# Side-chain replacements in a minibinder against RuvC

The target is the crossover junction endodeoxyribonuclease RuvC from Mycobacterium sp.

Target sequence: MRVMGVDPGLTRCGLSVIESGQGRKVIALDVDVVRTPADEQLHRRLLIISDTVEHWMDTHRPDVIAIERVFANHNANTAMGTAQAGGVIALAAAKRDIDVHFHTPSEVKAAVTGNGRADKAQVTEMVTRILALQAKPTPADAADALALAICHCWRAPMIARMAAAEAMAAEARRKYQAKLKAARA

Starting binder sequence: MKMNKFDRVMDSLLRSYMSLAALLEAREDKFTDEQVMKVFDQLEKIMKMFKKFFDMYDENGGIYDDDLEALKDEIEDELEKALQAILNA

Folding the sequences together gives this model.
């Protein structure tokens, strides 16, 4: 499975591509940070992000886009810009029939470090070790995008099992209800 | 790398859920229609509780605390009730 991780933001948008192997093995294929000028108009900044993300989707052909879910709890302007960037990314994925999954910062930290309240240095250290990187990814947005993709790679088997279990039970229910209708007819 | 406690608990609960769904399907002819539909309703309730358990862990910053342990116990109780309904009816 190939996962593209996106840490959305208007000024800095972290991008990563990770490929999962057997078990918990993961390999980094690419990582970068998209930067937009703070003094540029919003729609032009979003265009830079859109063009870059679309290029990455077309180049890497990911199976899934993992996006960080952001809570609007401290700075409404920053949260708004992050949500707008996230919307552009999700739209680009939808145009390509690529599934999108959201993960919270705490979920990502827990998956990578075992502690959902880990600090950035702890996350960066674990990402570097998990991916066997020769140097710590910089800036922190790059490490965050890698951590997000790792999180999805490691959580996806459980998510798929839950969906399969729900589908199995729903199918069994539907078959039984059809039997019931047939018996009454 | 070791599975954390949350992942181990989720794995165990999900295995139990799938076993119950399979057992109901294998034994449905032994029940009234009302009993079968009641067990299906209970399985749907349990899946909603799984989704809540998953979401609570995330919202709690990936810390397995007493509130998560309490919800795990509630899920186990519901799984046991469903098992007894399948075995005793």
């Amino acid at each position: 499975m190939r996962v593209m991780g996106v840490d959305p933001g208007l000024t800095r948008c972290g991008l990563s591509v990770i490929e999962s192997g057997q078990g918990r093995k993961v390999i980094a294929l690419d990582v970068d940070v998209v930067r937009t000028p703070a003094d540029e108009q919003l729609h032009r900044r979003l265009l830079i992000i859109s063009d870059t993300v679309e290029h990455w989707m077309d180049t890497h052909r990911p199976d899934v886009i993992a996006i960080e879910r952001v809570f609007a709890n401290h700075n409404a302007n920053t949260a708004m810009g992050t949500a707008q960037a996230g919307g552009v990314i999700a739209l680009a994925a939808a145009k390509r029939d690529i599934d999108v999954h959201f993960h919270t910062p705490s979920e990502v930290k827990a998956a990578v470090t075992g502690n959902g309240r880990a600090d950035k240095a702890q996350v960066t250290e674990m990402v570097t070790r998990i991916l066997a990187l020769q140097a710590k990814p910089t800036p922190a947005d790059a490490a965050d995008a890698l951590a997000l993709a790792i999180c999805h790679c490691w959580r996806a088997p459980m998510i798929a099992r839950m969906a399969a279990a729900e589908a199995m039970a729903a199918e069994a229910r539907r078959k039984y209800q059809a039997k019931l209708k047939a018996a009454r007819a | 790398m070791k599975m954390n406690k949350f992942d181990r608990v989720m794995d165990s609960l999900l295995r139990s859920y799938m076993s119950l769904a399979a057992l109901l399907e294998a034994r449905e002819d032994k029940f009234t229609d009302e009993q079968v539909m009641k067990v299906f309703d209970q399985l749907e309730k349990i899946m909603k509780m799984f989704k809540k358990f998953f979401d609570m862990y995330d919202e709690n910053g990936g810390i397995y605390d007493d509130d998560l342990e309490a919800l795990k116990d509630e899920i186990e109780d519901e799984l046991e009730k469903a098992l007894q309904a399948i075995l005793n009816a």

Every structure and every change in binding described here is computed, not measured.

## 1. Binder positions 7, 11 and 25

The replacements are D to E at position 7, D to Y at position 11 and E to V at position 25. Binder D7 grazes target R155 and M158, D11 salt-bridges target R161, and E25 has no steady partner.

Predicted binding is essentially unchanged, so the start remains the incumbent, the best design so far. Binder E7 pairs with target R24, and Y11 lies against target M158 and R161, perhaps just offsetting the lost bridge.

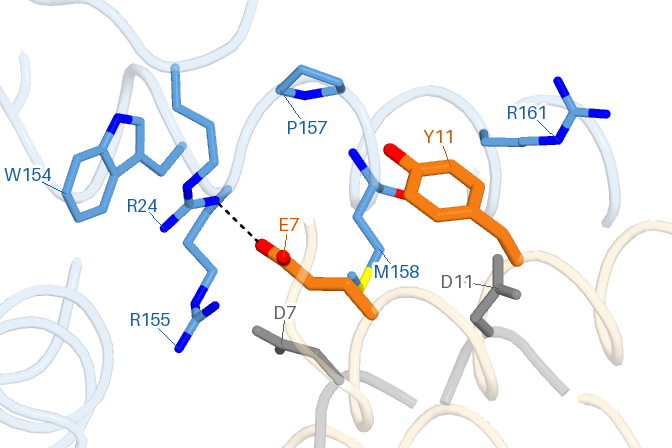
Replacements at binder positions 7 and 11 (old side chains gray, new orange) beside target R24, M158 and R161 (blue). Only one of the repeated predictions is pictured each time, with dashes for its possible hydrogen bonds; a bond that most other predictions lack is treated as absent in the text.

## 2. Binder positions 1, 11, 21 and 50

This trial combines M to H at position 1, D to Y at position 11, A to T at position 21 and F to I at position 50. The old residues respectively meet target W154, R161 and, faintly, M168 and M162.

Predicted affinity probably rises slightly, and this variant becomes the incumbent. Binder Y11 again covers target M158 and R161, while T21 reaches target M168 and A169. Extra packing may help, but no replacement is isolated.

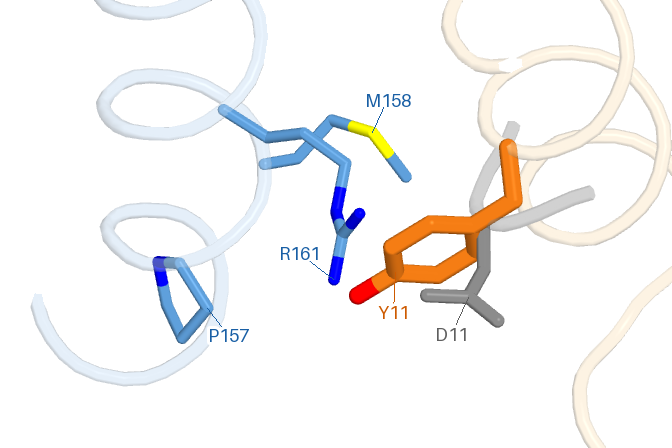
D to Y at position 11, with target P157, M158 and R161.

## 3. Binder positions 17 and 58

Y to M at position 17 replaces a ring resting on target A165 and A169. D to N at position 58 replaces an acid that salt-bridges target R155 but sits against target E107.

In the model, this variant may well bind more tightly, and it becomes the incumbent. Binder M17 makes little contact, while N58 hydrogen-bonds to target R155. The neutral amide plausibly keeps a polar link while removing repulsion from target E107.

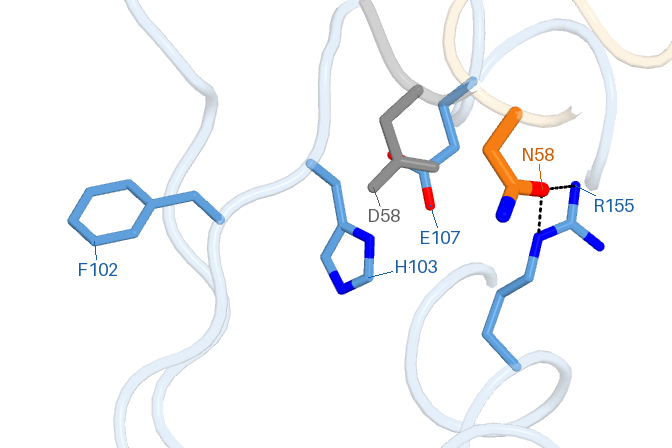
D to N at position 58, with target E107 and R155.

## 4. Binder positions 28, 32, 36 and 62

The replacements are E to Y at position 28, T to M at position 32, V to F at position 36 and G to V at position 62. Binder E28 salt-bridges target K179 and, like V36, touches target Y176. Both loop residues, T32 and G62, make only glancing contact.

Predicted binding weakens slightly, and the incumbent stays. Both new rings meet target Y176, but the E28 bridge disappears and binder D33 leaves target L180. Those losses may outweigh the added packing.

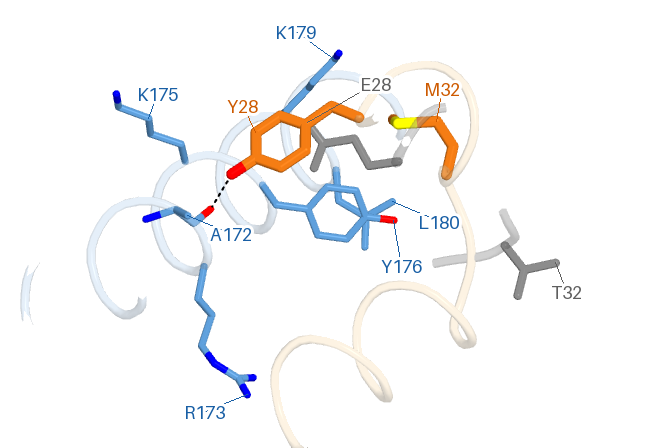
Replacements at binder positions 28 and 32, with target A172, Y176 and K179.

## 5. Binder positions 7, 54 and 58

Here D to E at position 7 joins F to Y at position 54 and N to D at position 58. Binder D7 touches target M158, F54 covers target M158, I159 and M162, and N58 bonds to target R155.

Computed affinity probably stays level with the incumbent, which is kept. Binder E7 bridges target R24 and R155, Y54 retains the ring's contacts, and D58 puts negative charge near target E107. Gains and losses may cancel.

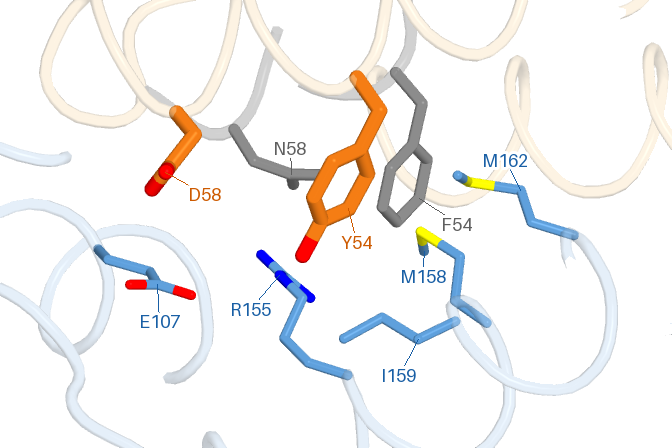
Replacements at binder positions 54 and 58, with target E107, R155 and M158.

## 6. Binder positions 10, 11, 18 and 21

The first helix receives M to L at position 10, Y to D at position 11, M to F at position 18 and T to Y at position 21. The old residues line the target helix from M158 to A169.

This variant may well match the incumbent's predicted affinity and is not carried forward. Binder D11 regains its bridge to target R161 and Y21 reaches target A172, while L10 loses target M162, suggesting an even trade.

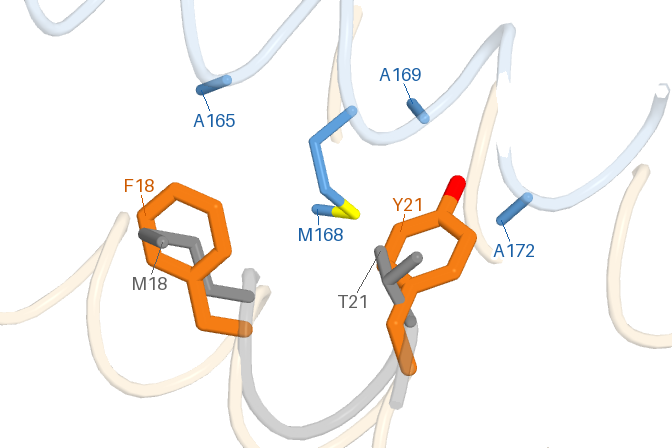
Replacements at binder positions 18 and 21, with target A165, M168 and A172.

## 7. Binder positions 7, 21 and 59

The replacements are D to I at position 7, T to F at position 21 and E to Y at position 59. Binder D7 touches target M158, T21 meets target M168 and A169, and E59 brushes target T104 and S106.

Predicted binding is far weaker, and the incumbent stays. All three new residues find packing partners, although binder M10, E25 and E28 lose packing elsewhere. The contacts do not explain so large a drop: F21 touches the same target residues as Y21 did in trial 6.

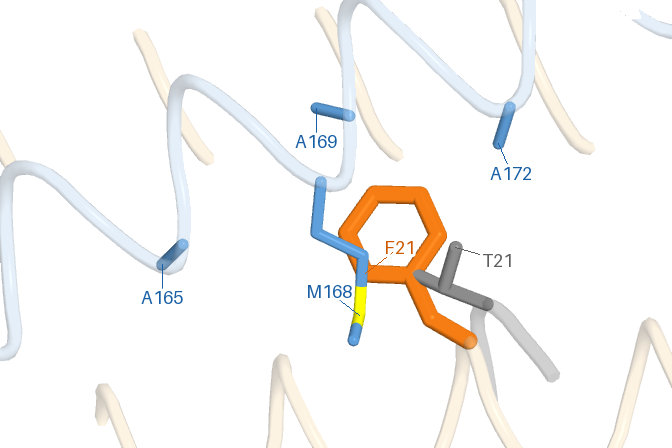
T to F at position 21, with target M168, A169 and A172.

## 8. Binder positions 25, 33 and 58

This trial makes E to V at position 25, D to E at position 33 and N to D at position 58. Binder E25 rests on target A172, while D33 and N58 hydrogen-bond to target Y176 and R155, respectively.

Modelled affinity probably sinks below the incumbent's, so nothing is kept. Binder E33 trades its hydrogen bond for a bridge to target R184, and V25 scarcely reaches target A172. Binder D58 again faces target E107, making repulsion a likely contributor.

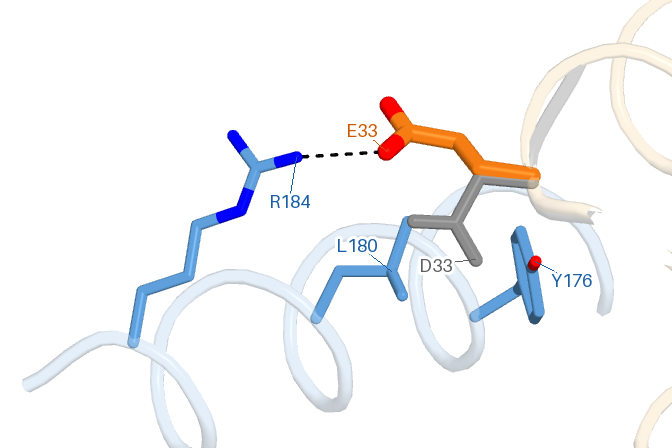
D to E at position 33, with target Y176, L180 and R184 and the old binder overlaid on the new pose.

## 9. Binder positions 14, 54, 58 and 61

The replacements are L to Y at position 14, F to I at position 54, N to E at position 58 and G to T at position 61. Binder L14 and F54 share target M162, N58 bonds to target R155, and G61 skims target G116.

By prediction, this variant may well bind less tightly, and the incumbent stays. Binder T61 gains hydrogen bonds to target G116 and R117, but I54 loses steady contact and E58 approaches target E107. Lost packing and repulsion plausibly dominate.

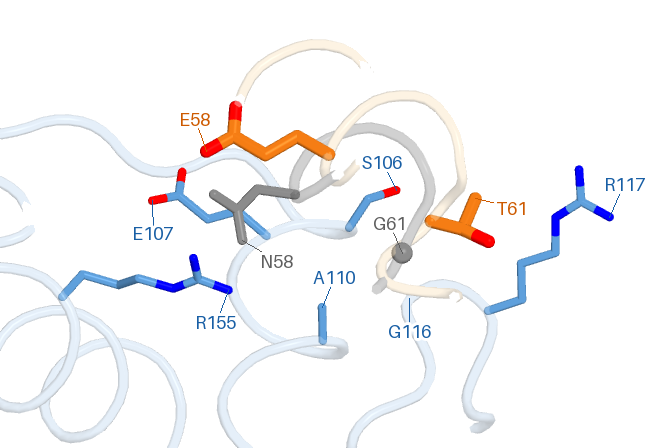
Replacements at binder positions 58 and 61, with target E107, G116 and R117.

## 10. Binder positions 7 and 33

D to E at position 7 and D to E at position 33 lengthen two acids. Binder D7 touches target M158, and D33 contacts target Y176 and L180.

Predicted binding is about unchanged, leaving the incumbent in place. Binder E7 still touches target M158. Binder E33 reaches target R184 but gives up the hydrogen bond to target Y176, apparently a balanced exchange.

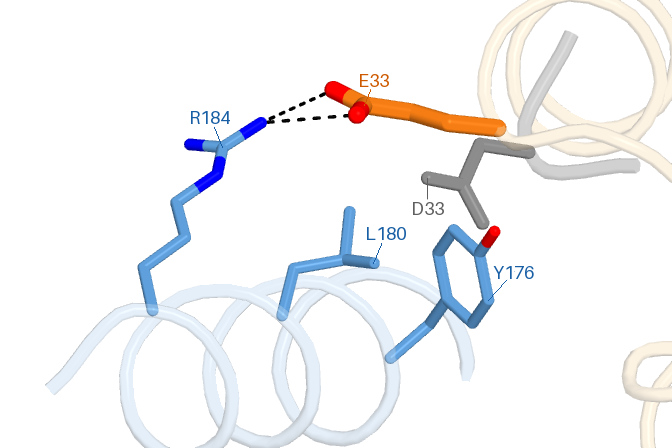
D to E at position 33, with target Y176, L180 and R184.

## 11. Binder positions 7, 33 and 54

D to E at position 7 and D to E at position 33 return, alongside F to Y at position 54. Binder F54 lies against target M158, I159 and M162.

Computed affinity probably rises above the incumbent's, and all three replacements are carried forward. Binder Y54 keeps both methionine contacts and hydrogen-bonds to target E107 and R155. Comparison with trial 10 isolates the tyrosine, whose hydroxyl likely satisfies charged groups bordering a nonpolar patch. These bonds are absent in trial 5, so the benefit may depend on having N58 nearby in the binder.

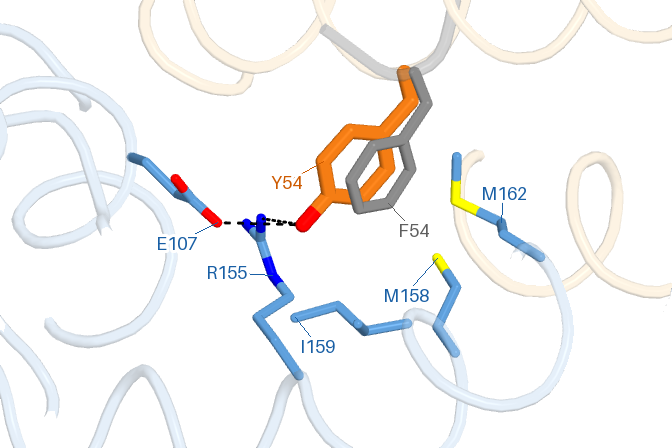
F to Y at position 54, with target E107, R155, M158 and M162.

## 12. Binder positions 28, 32 and 40

The replacements are E to Y at position 28, T to I at position 32 and F to Q at position 40. Binder E28 bridges target K179, T32 grazes target Y176, and F40 spans target A172, R173 and Y176.

The variant may well bind as tightly in the model, and the incumbent stays. Binder Q40 retains only target R173, and binder M37 loses its packing. A hydrogen bond from Y28 to the backbone of target A172 may partly compensate.

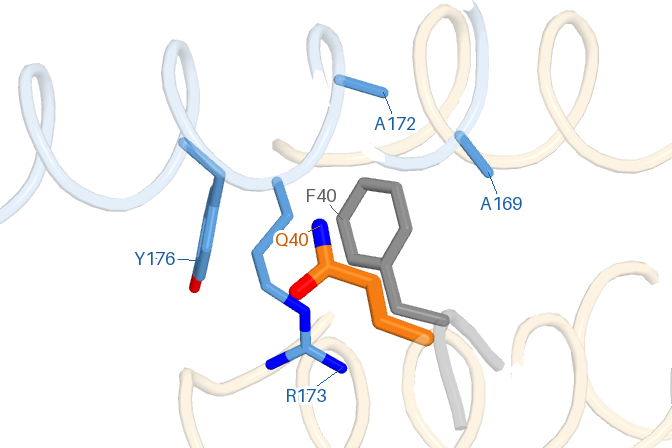
F to Q at position 40, with target A172, R173 and Y176.

## 13. Binder positions 36 and 41

V to Y at position 36 enlarges a residue touching target Y176, and D to Y at position 41 replaces an acid paired with target R173.

Predicted binding is much the same, so the incumbent remains. Binder Y36 bonds to the backbone of target A172, while Y41 makes little contact. The lost bridge may matter little because binder E44 also pairs with target R173.

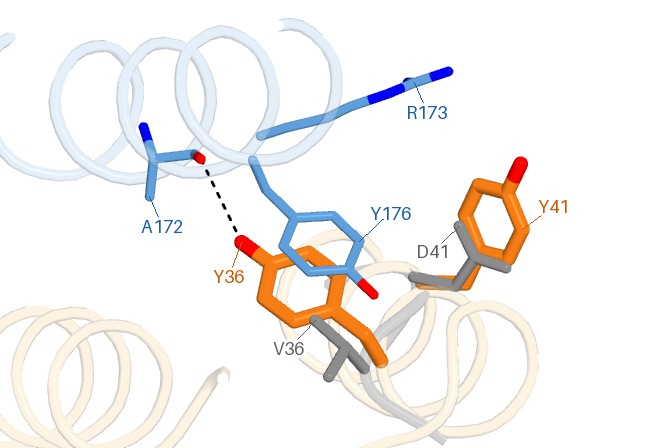
Replacements at binder positions 36 and 41, with target A172, R173 and Y176.

## 14. Binder positions 10, 15 and 47

This trial combines M to F at position 10, R to D at position 15 and M to I at position 47. Binder M10 touches target M158 and M162, R15 brushes target R161, and M47 covers target M162, A165 and E166.

Expected affinity probably stays level, and the incumbent is kept. Binder F10 preserves its position's contacts and D15 bridges target R161, perhaps balancing the shorter I47, which reaches only target E166.

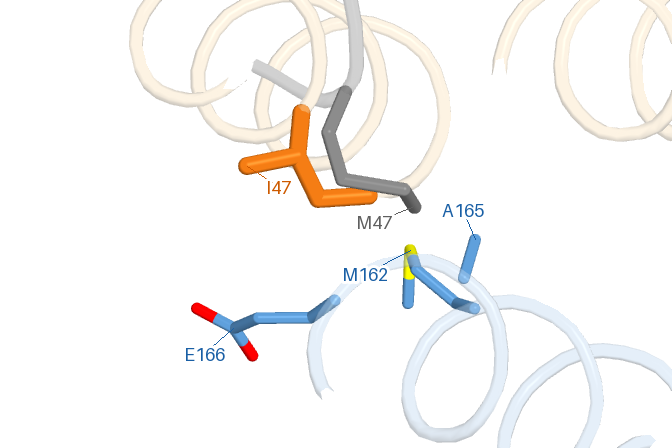
M to I at position 47, with target M162, A165 and E166.

## 15. Binder positions 22 and 58

The replacements are A to V at position 22 and N to E at position 58. Binder A22 grazes target M168, and N58 contacts target E107 and R155.

This variant may well bind less tightly in the prediction, and the incumbent stays. Binder V22 remains peripheral, whereas E58 loses the bond to target R155 and presses a carboxylate against target E107. Like charges are again the likely cost.

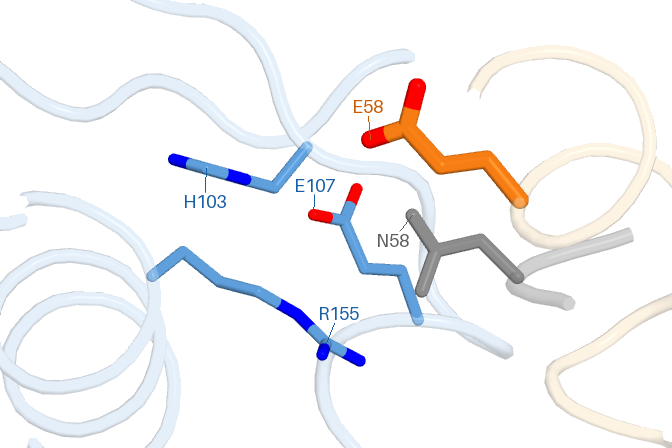
N to E at position 58, with target H103, E107 and R155.

## 16. Binder positions 28, 40 and 44

Here E to M at position 28 joins F to Y at position 40 and E to W at position 44. Binder E28 and E44 bridge target K179 and R173, respectively, and F40 spans target A172, R173 and Y176.

Predicted binding is essentially unchanged, and the incumbent stands. Both bridges vanish and binder W44 finds no steady partner. Binder Y40 keeps the ring's packing and bonds to the backbone of target A172, possibly making up the difference.

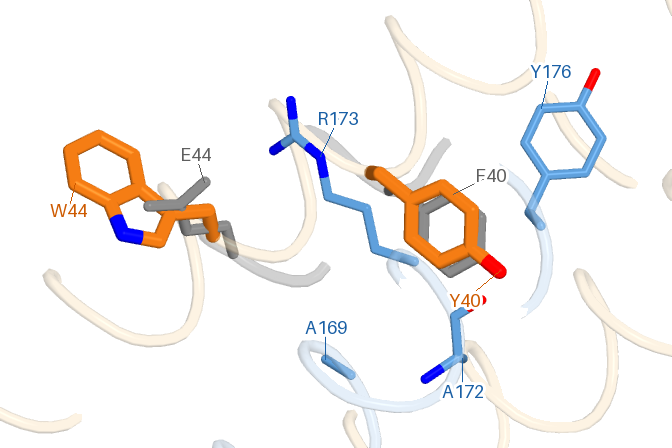
Replacements at binder positions 40 and 44, with target A172, R173 and Y176.

## What this target wants from a binder

The best design comes from trial 11 and carries the replacements of trials 2, 3 and 11. Its predicted binding is far better than the start's, with moderate confidence in the modelled interface.

Final binder sequence: HKMNKFERVMYSLLRSMMSLTALLEAREDKFTEEQVMKVFDQLEKIMKMIKKFYDMYNENGGIYDDDLEALKDEIEDELEKALQAILNA

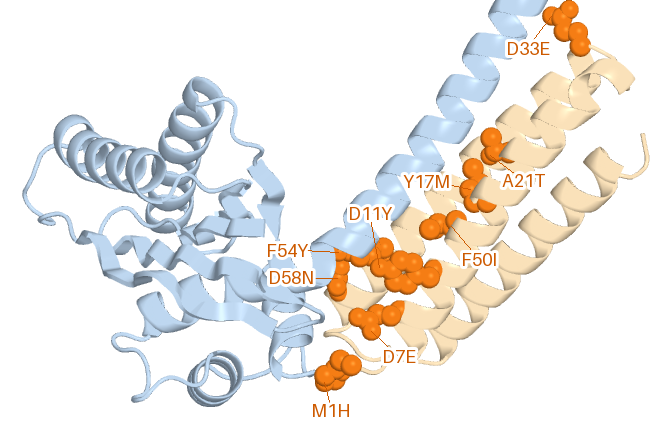
The final complex, with the target pale blue, the binder pale orange and side chains that differ from the start as orange spheres.

The predictions favor largely nonpolar packing along the target helix from M158 to L180. Binder M10, Y11, L14, M18, T21 and M47 cover its methionine-rich stretch, while V36, M37 and F40 surround target Y176. Binder acids at 28, 33, 41 and 44 meet positive target residues, though several of these bridges can be traded for other contacts at little predicted cost.

The clearest preferences lie beside target E107 and R155: tyrosine at binder position 54, which both packs and hydrogen-bonds, and a neutral amide at 58. The predictions discourage an acid at 58 and, less certainly because other replacements accompany it, losing the ring at 54. Extra aromatic bulk elsewhere brings no dependable gain.